User: The target is a DsrE family protein from Saccharophagus degradans, possibly just one domain of it: MKWAVSLLLFISIGAWADSFKVVYHVNEPEKVKLLISSVEELLNVTPDSIIEVVVHGPGIIRLSKSDSGSSDVKALINRGVKVGACSISMLKRGLNPRLMVNGVVQLEQGGVFRVLELQKLGYYYIKI

The starting binder is a nanobody, numbered sequentially along its chain: EVQLVESGGGLVQPGGSLRLSCAASGRDANKYVMGWYRQAPGKGRELVAGILIRTGRTGYADSVKGRFTISRDNAKNTLYLQMNSLRPEDTAVYYCAFWSKVSYDGPDEVKDYWGQGTLVTVSS

Backbone model:
Amino acid sequence: MKWAVSLLLFISIGAWADSFKVVYHVNEPEKVKLLISSVEELLNVTPDSIIEVVVHGPGIIRLSKSDSGSSDVKALINRGVKVGACSISMLKRGLNPRLMVNGVVQLEQGGVFRVLELQKLGYYYIKI
Amino acid sequence: EVQLVESGGGLVQPGGSLRLSCAASGRDANKYVMGWYRQAPGKGRELVAGILIRTGRTGYADSVKGRFTISRDNAKNTLYLQMNSLRPEDTAVYYCAFWSKVSYDGPDEVKDYWGQGTLVTVSS
């Protein structure tokens, strides 16, 4: 009787890990590194969280293959983080999809509208 | 499979105008952006103007804003570039290009299609 209760307590502790749905939003190139480390910290604490990163404006240059931080972007995508770039921001800067880190998605609706869509789906919003 | 054929290039004096056309044939359900690129001698290929297929939003390089206009005739599946107030630095081979998109739940490989190019020379 008493030893069966102890087994259930261990199982229950493992089932209590919270998961969040979070959208991170950034537009300034110099803040993209901070965004990446913030996402990594959240995933270290809550590995089952569903995370999308929305980049618009000049910040999208940090999502290109030629950027010095491109491997960090790829590492986020490999961890299951969704990374999207505002299509009009890409167009204005001559960034076609082949120039972007593999797995970066083109947000045809625009970055701001994507953030609104995600908030309607219950995502918490974090502006970096 | 998409094929792109440019026309309308030629020799023109500074201050003149040209209209480039790009006839597209074939189908691709993942159409994302069509645009005009140019490559001057000794330089890399650069975006001149683009149009997002689903929204019609356009974008221009700073060097051509106010002088060039991109447009599309969906019925003819044709992309246009109206080039006004041409300058010698606009001299280049102009390419029409089409890009597919990457989406979260679709193929993650980008497809791009390019025409053969049409030469625009701006010289007195």

Where does it sit?

Model: It covers the target's helical residues S87, I88, L91, P97 and R98, strands bearing E52, K82 and Q106, and loops bearing N96 and E108. All structures and outcomes here are computed, with no experimental confirmation. Each mutant is compared with the reference, the best design so far.

User: The binder's K101 and D112 form salt bridges with the target's E108 and R98, respectively. Would switching to K101R with D112V improve the design?

Model: No, a large predicted setback. The mutant has no reliable docked position. Losing the charge opposite R98 may matter, but the substitutions cannot be separated.

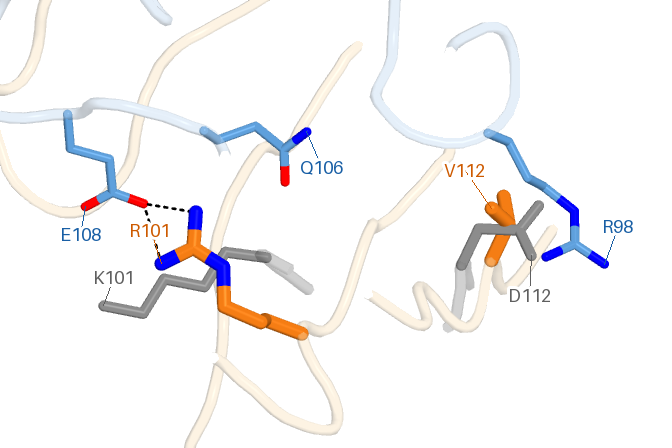
K101R and D112V near target R98, Q106 and E108, with old side chains gray, new ones orange and target residues blue. Each close-up shows one of several predicted models, with close polar atoms joined by dashes; the text follows the consensus of the predictions, so the two can differ.

User: Does binding get worse or better with K101H and V102Y? K101 pairs with the target's E108, and V102's backbone hydrogen-bonds to Q106.

Model: Much worse, most likely. No trustworthy binding mode emerges, so contacts offer no explanation.

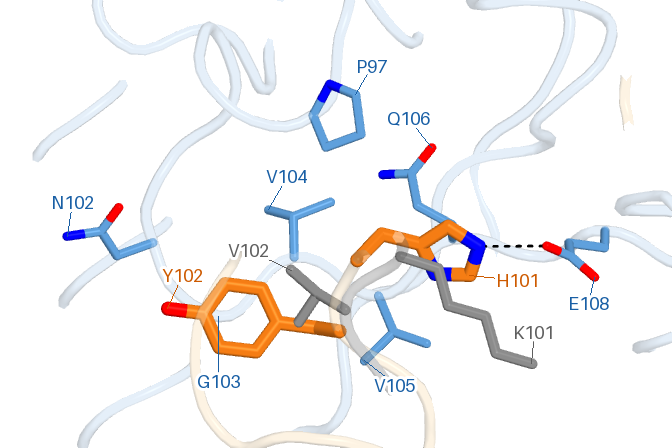
K101H and V102Y beside target G103 to Q106 and E108.

User: In CDR3, W99 rests against the target's N96, P97 and R98, while S100 grazes P97. Is W99F with S100T the better binder?

Model: Yes, predicted better, and it becomes the reference. F99 keeps the same partners, T100 brushes Q106, and V102 loses its backbone-to-backbone hydrogen bond with Q106. A smaller ring may suffice here, though the contacts don't explain the gain.

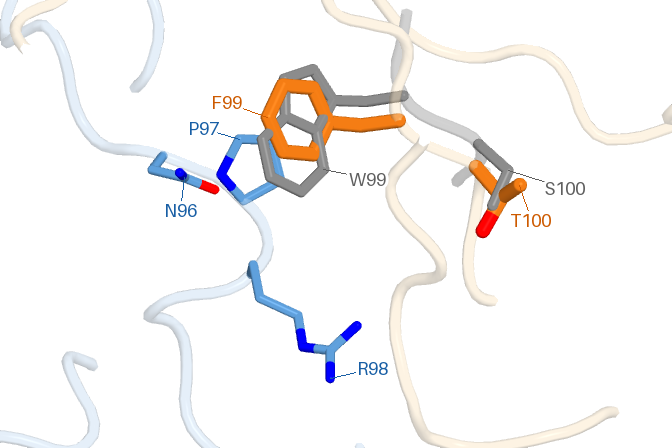
W99F and S100T beside target N96, P97 and R98.

User: T58 skims the target's L91, and K101 still pairs with E108. Would skipping T58S with K101L mean missing a better binder?

Model: No, predicted binding declines. S58 skims I88 and L91, and L101 lies against Q106 and E108. The binder's Y32 also loses its hold on S87 and E108, a plausible cause.

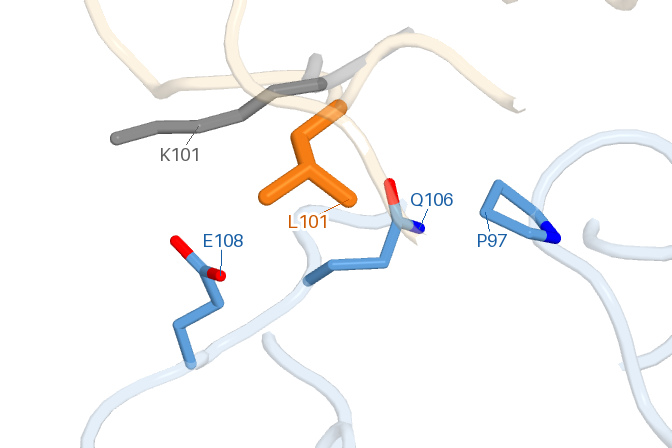
K101L near target P97, Q106 and E108.

User: K101Y with V110S: good idea or bad? Besides K101's salt bridge, this involves V110, which contacts the target's P97 and R98 and makes a backbone hydrogen bond to R98.

Model: Good idea: predicted affinity rises, and this is the new reference. Y101 hydrogen-bonds to E108, and S110 keeps valine's contacts. Apparently neither a charge at 101 nor a hydrophobic group at 110 is required, though either substitution could drive the gain.

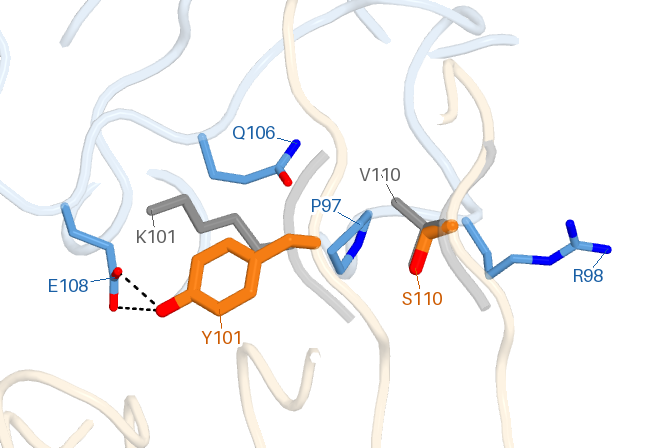
K101Y and V110S with target P97, R98, Q106 and E108.

User: V102 now lies along the target's G103, V104 and V105, and K111 just reaches R98. Does V102Y with K111Y strengthen the hold?

Model: No, predicted binding is far weaker, with no dependable pose. Both V102Y mutants behave this way, suggesting that a large ring fits poorly against this stretch, although neither isolates it.

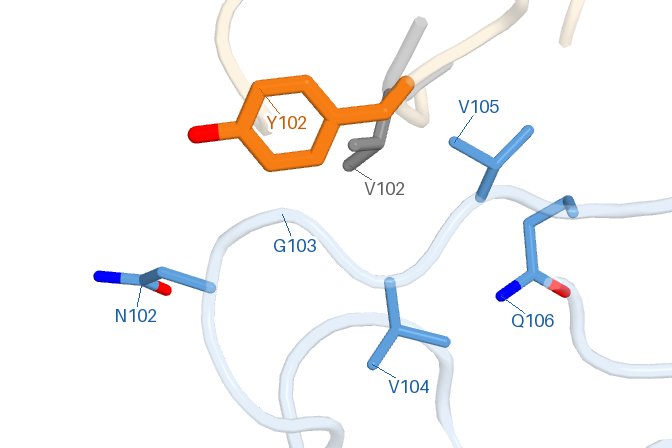
V102Y beside target N102 to Q106.

User: F99 and S110 both contact the target's P97 and R98, with F99 also on N96. Would F99Y with S110Y improve on the reference?

Model: No, a major predicted setback. Y99 loses R98, Y110 loses the backbone hydrogen bond to it, and the binder's Y32 leaves S87 and P97. Despite new contacts with Q106 and R114, the added bulk probably unsettles the fit around P97.

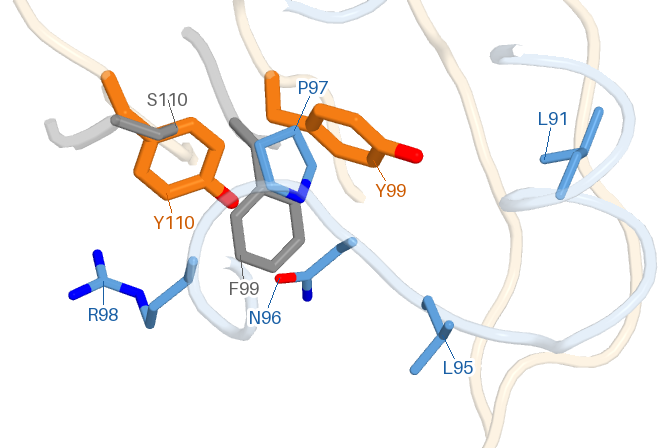
F99Y and S110Y around target N96, P97 and R98.

User: The binder's Y104 lies on the target's E52, K82, V83 and V105 and hydrogen-bonds to G84's backbone. Is binding worse or better with Y104F plus F99Y, at the N96 to R98 patch?

Model: Far worse, most likely. F104 keeps the packing but has no hydroxyl to bond with G84, which may be costly. Y99 adds a hydrogen bond to N96, yet could share the blame.

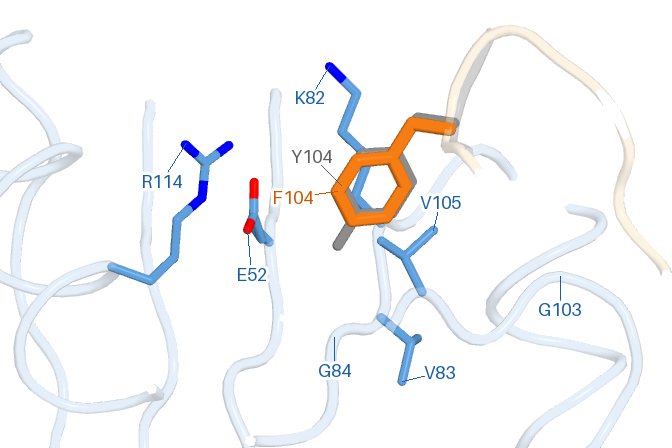
Y104F among target E52, K82, V83, G84 and V105.

User: The binder's L52, in CDR2, sits on the target's S87 and L91. Is L52F, together with F99Y on that same N96 to R98 patch, the better binder?

Model: No, predicted far worse, and without a credible pose. Phenylalanine may crowd the helix, but every F99Y mutant fares badly, so the cause stays ambiguous.

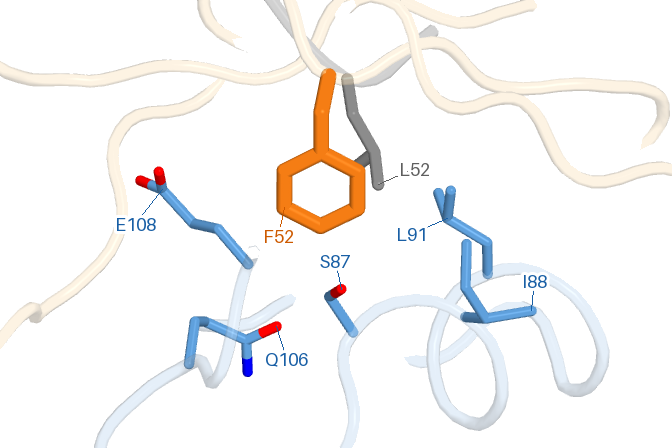
L52F near target S87, I88 and L91.

User: A29 has no stable target contact, and Y101 hydrogen-bonds to the target's E108. If I leave out A29P with Y101P, do I miss a better binder?

Model: Yes, it is expected to bind better and becomes the reference. Neither proline steadily touches the target, and the binder's D108 loses a salt bridge to K74, so contacts don't account for it. Proline restricts the backbone and might help hold CDR1 or CDR3 in a suitable shape.

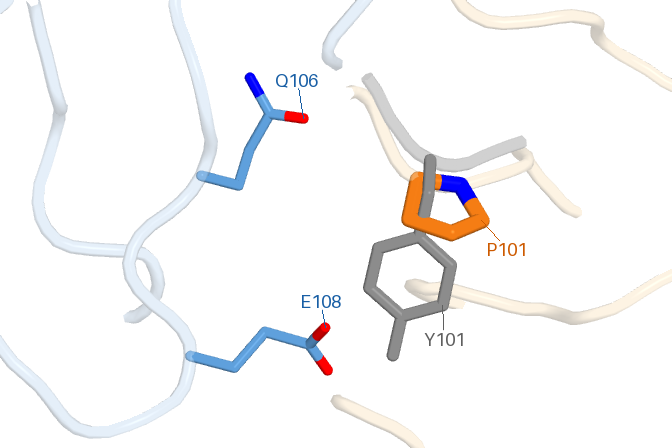
Y101P near target Q106 and E108.

User: R54 forms a salt bridge with the target's E108, and S110 sits on P97 and R98. R54K with S110I: good idea or bad?

Model: Bad idea: predicted binding drops. K54 touches E108 without the salt bridge, perhaps lacking arginine's reach. I110 keeps serine's contacts, but F99 slips off R98 and V102 off G103 and V105, so a shifted CDR3 may contribute.

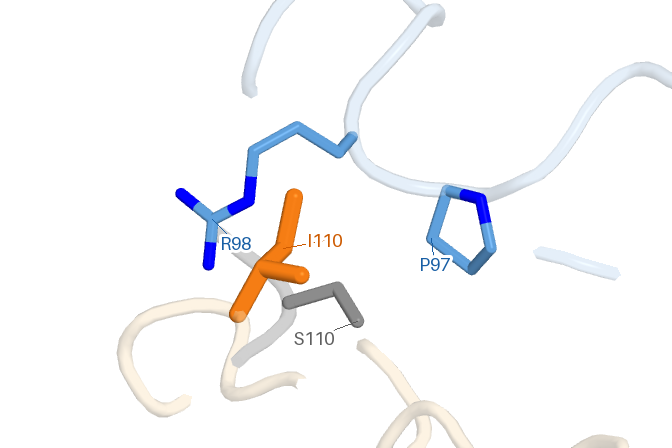
S110I against target P97 and R98.

User: Y32 hydrogen-bonds to the target's S87 and lies against P97, Q106 and E108, while G59 grazes L91. Does Y32H with G59N strengthen binding?

Model: No, it weakens in the prediction. H32 hydrogen-bonds to E108 but loses S87, and R54's salt bridge disappears. These losses seem to outweigh the gains, including N59's packing on L91 and K92.

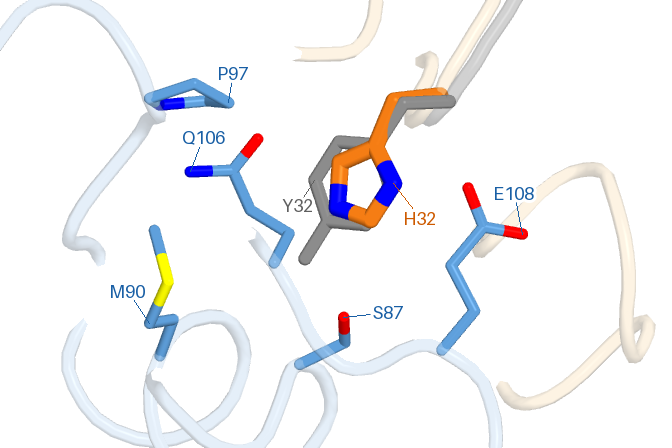
Y32H among target S87, P97, Q106 and E108.

User: G50 is at the edge of the target's L91, and the binder's L52 nestles against S87, I88 and L91. Would adopting G50N with L52F be an improvement?

Model: No, a large setback as modelled. N50 adds little, the phenylalanine loses I88, and Y32 stops packing on S87, though contacts appear elsewhere. With both L52F mutants faring poorly, leucine probably fits this helix better.

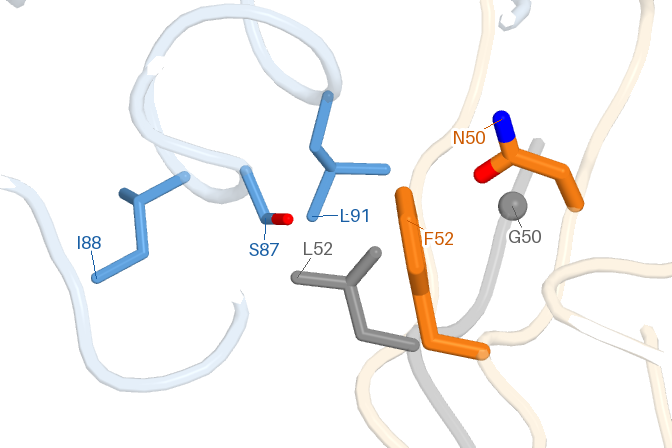
G50N and L52F beside target S87, I88 and L91.

User: Y32 spans the target's S87, P97, Q106 and E108, and the binder's E109 pairs with R98 and touches N102. Worse or better with Y32D and E109F?

Model: Much worse, most likely. D32 makes no lasting contact, F109 only brushes N102, and S110 loses R98. Aspartate is short and may be repelled by the target's E108, while phenylalanine cannot replace the salt bridge.

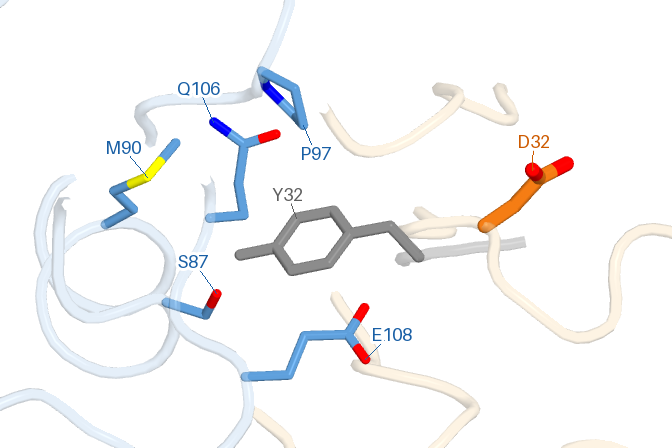
Y32D near target S87, P97, Q106 and E108.

User: L52 covers the target's S87, I88 and L91, and D112 pairs with R98. Is L52E with D112N the better binder?

Model: No, predicted far worse, with no convincing pose. It plausibly suffers from placing a charge on a largely hydrophobic patch, from removing one opposite R98, or both.

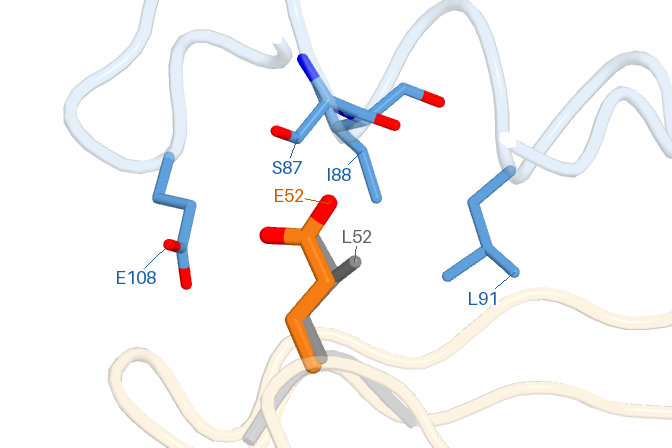
L52E, laid onto the reference's pose, near target S87, I88 and L91.

User: T100 grazes the target's P97, and Y104 hydrogen-bonds to the target's E52 and G84. Would omitting T100Y with Y104W cost me a better binder?

Model: No, predicted binding declines sharply. Y100 only skims P97 and Q106, and W104 keeps the packing but loses those hydrogen bonds. Together with Y104F, this suggests the hydroxyl matters, though neither mutant changes it alone.

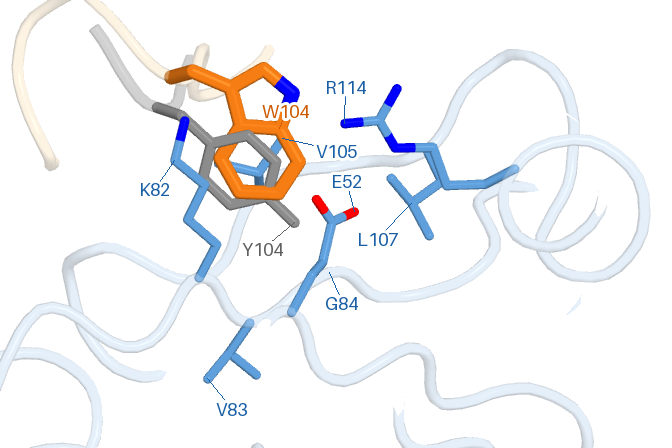
Y104W among target E52, K82, V83, G84 and V105.

User: Which design comes out best, and what does this target want?

Model: The best carries A29P, W99F, S100T, K101P and V110S. It is predicted to bind far better than the start, with a confidently modelled interface: EVQLVESGGGLVQPGGSLRLSCAASGRDPNKYVMGWYRQAPGKGRELVAGILIRTGRTGYADSVKGRFTISRDNAKNTLYLQMNSLRPEDTAVYYCAFFTPVSYDGPDESKDYWGQGTLVTVSS

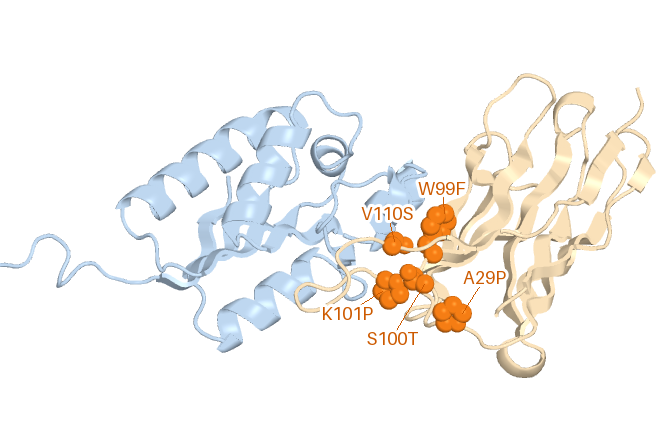
The final complex, target pale blue and binder pale orange, with side chains that differ from the start as orange spheres.

The predictions favor tyrosines at binder positions 32 and 104, where the rings pack and the hydroxyls can reach target S87 and target E52 and G84, respectively. They favor leucine at 52 on the I88 and L91 patch, phenylalanine at 99 over P97, and small residues at 102 and 110. Charges should be complementary: binder R54 opposite target E108, and binder E109 and D112 around target R98. Position 101 needs no steady contact and accepts proline.

They disfavor added bulk at 52, 102 and 110, tyrosine at 99, acids at 32 or 52, and removing the acids around R98. Because substitutions come in pairs, each preference is an inference.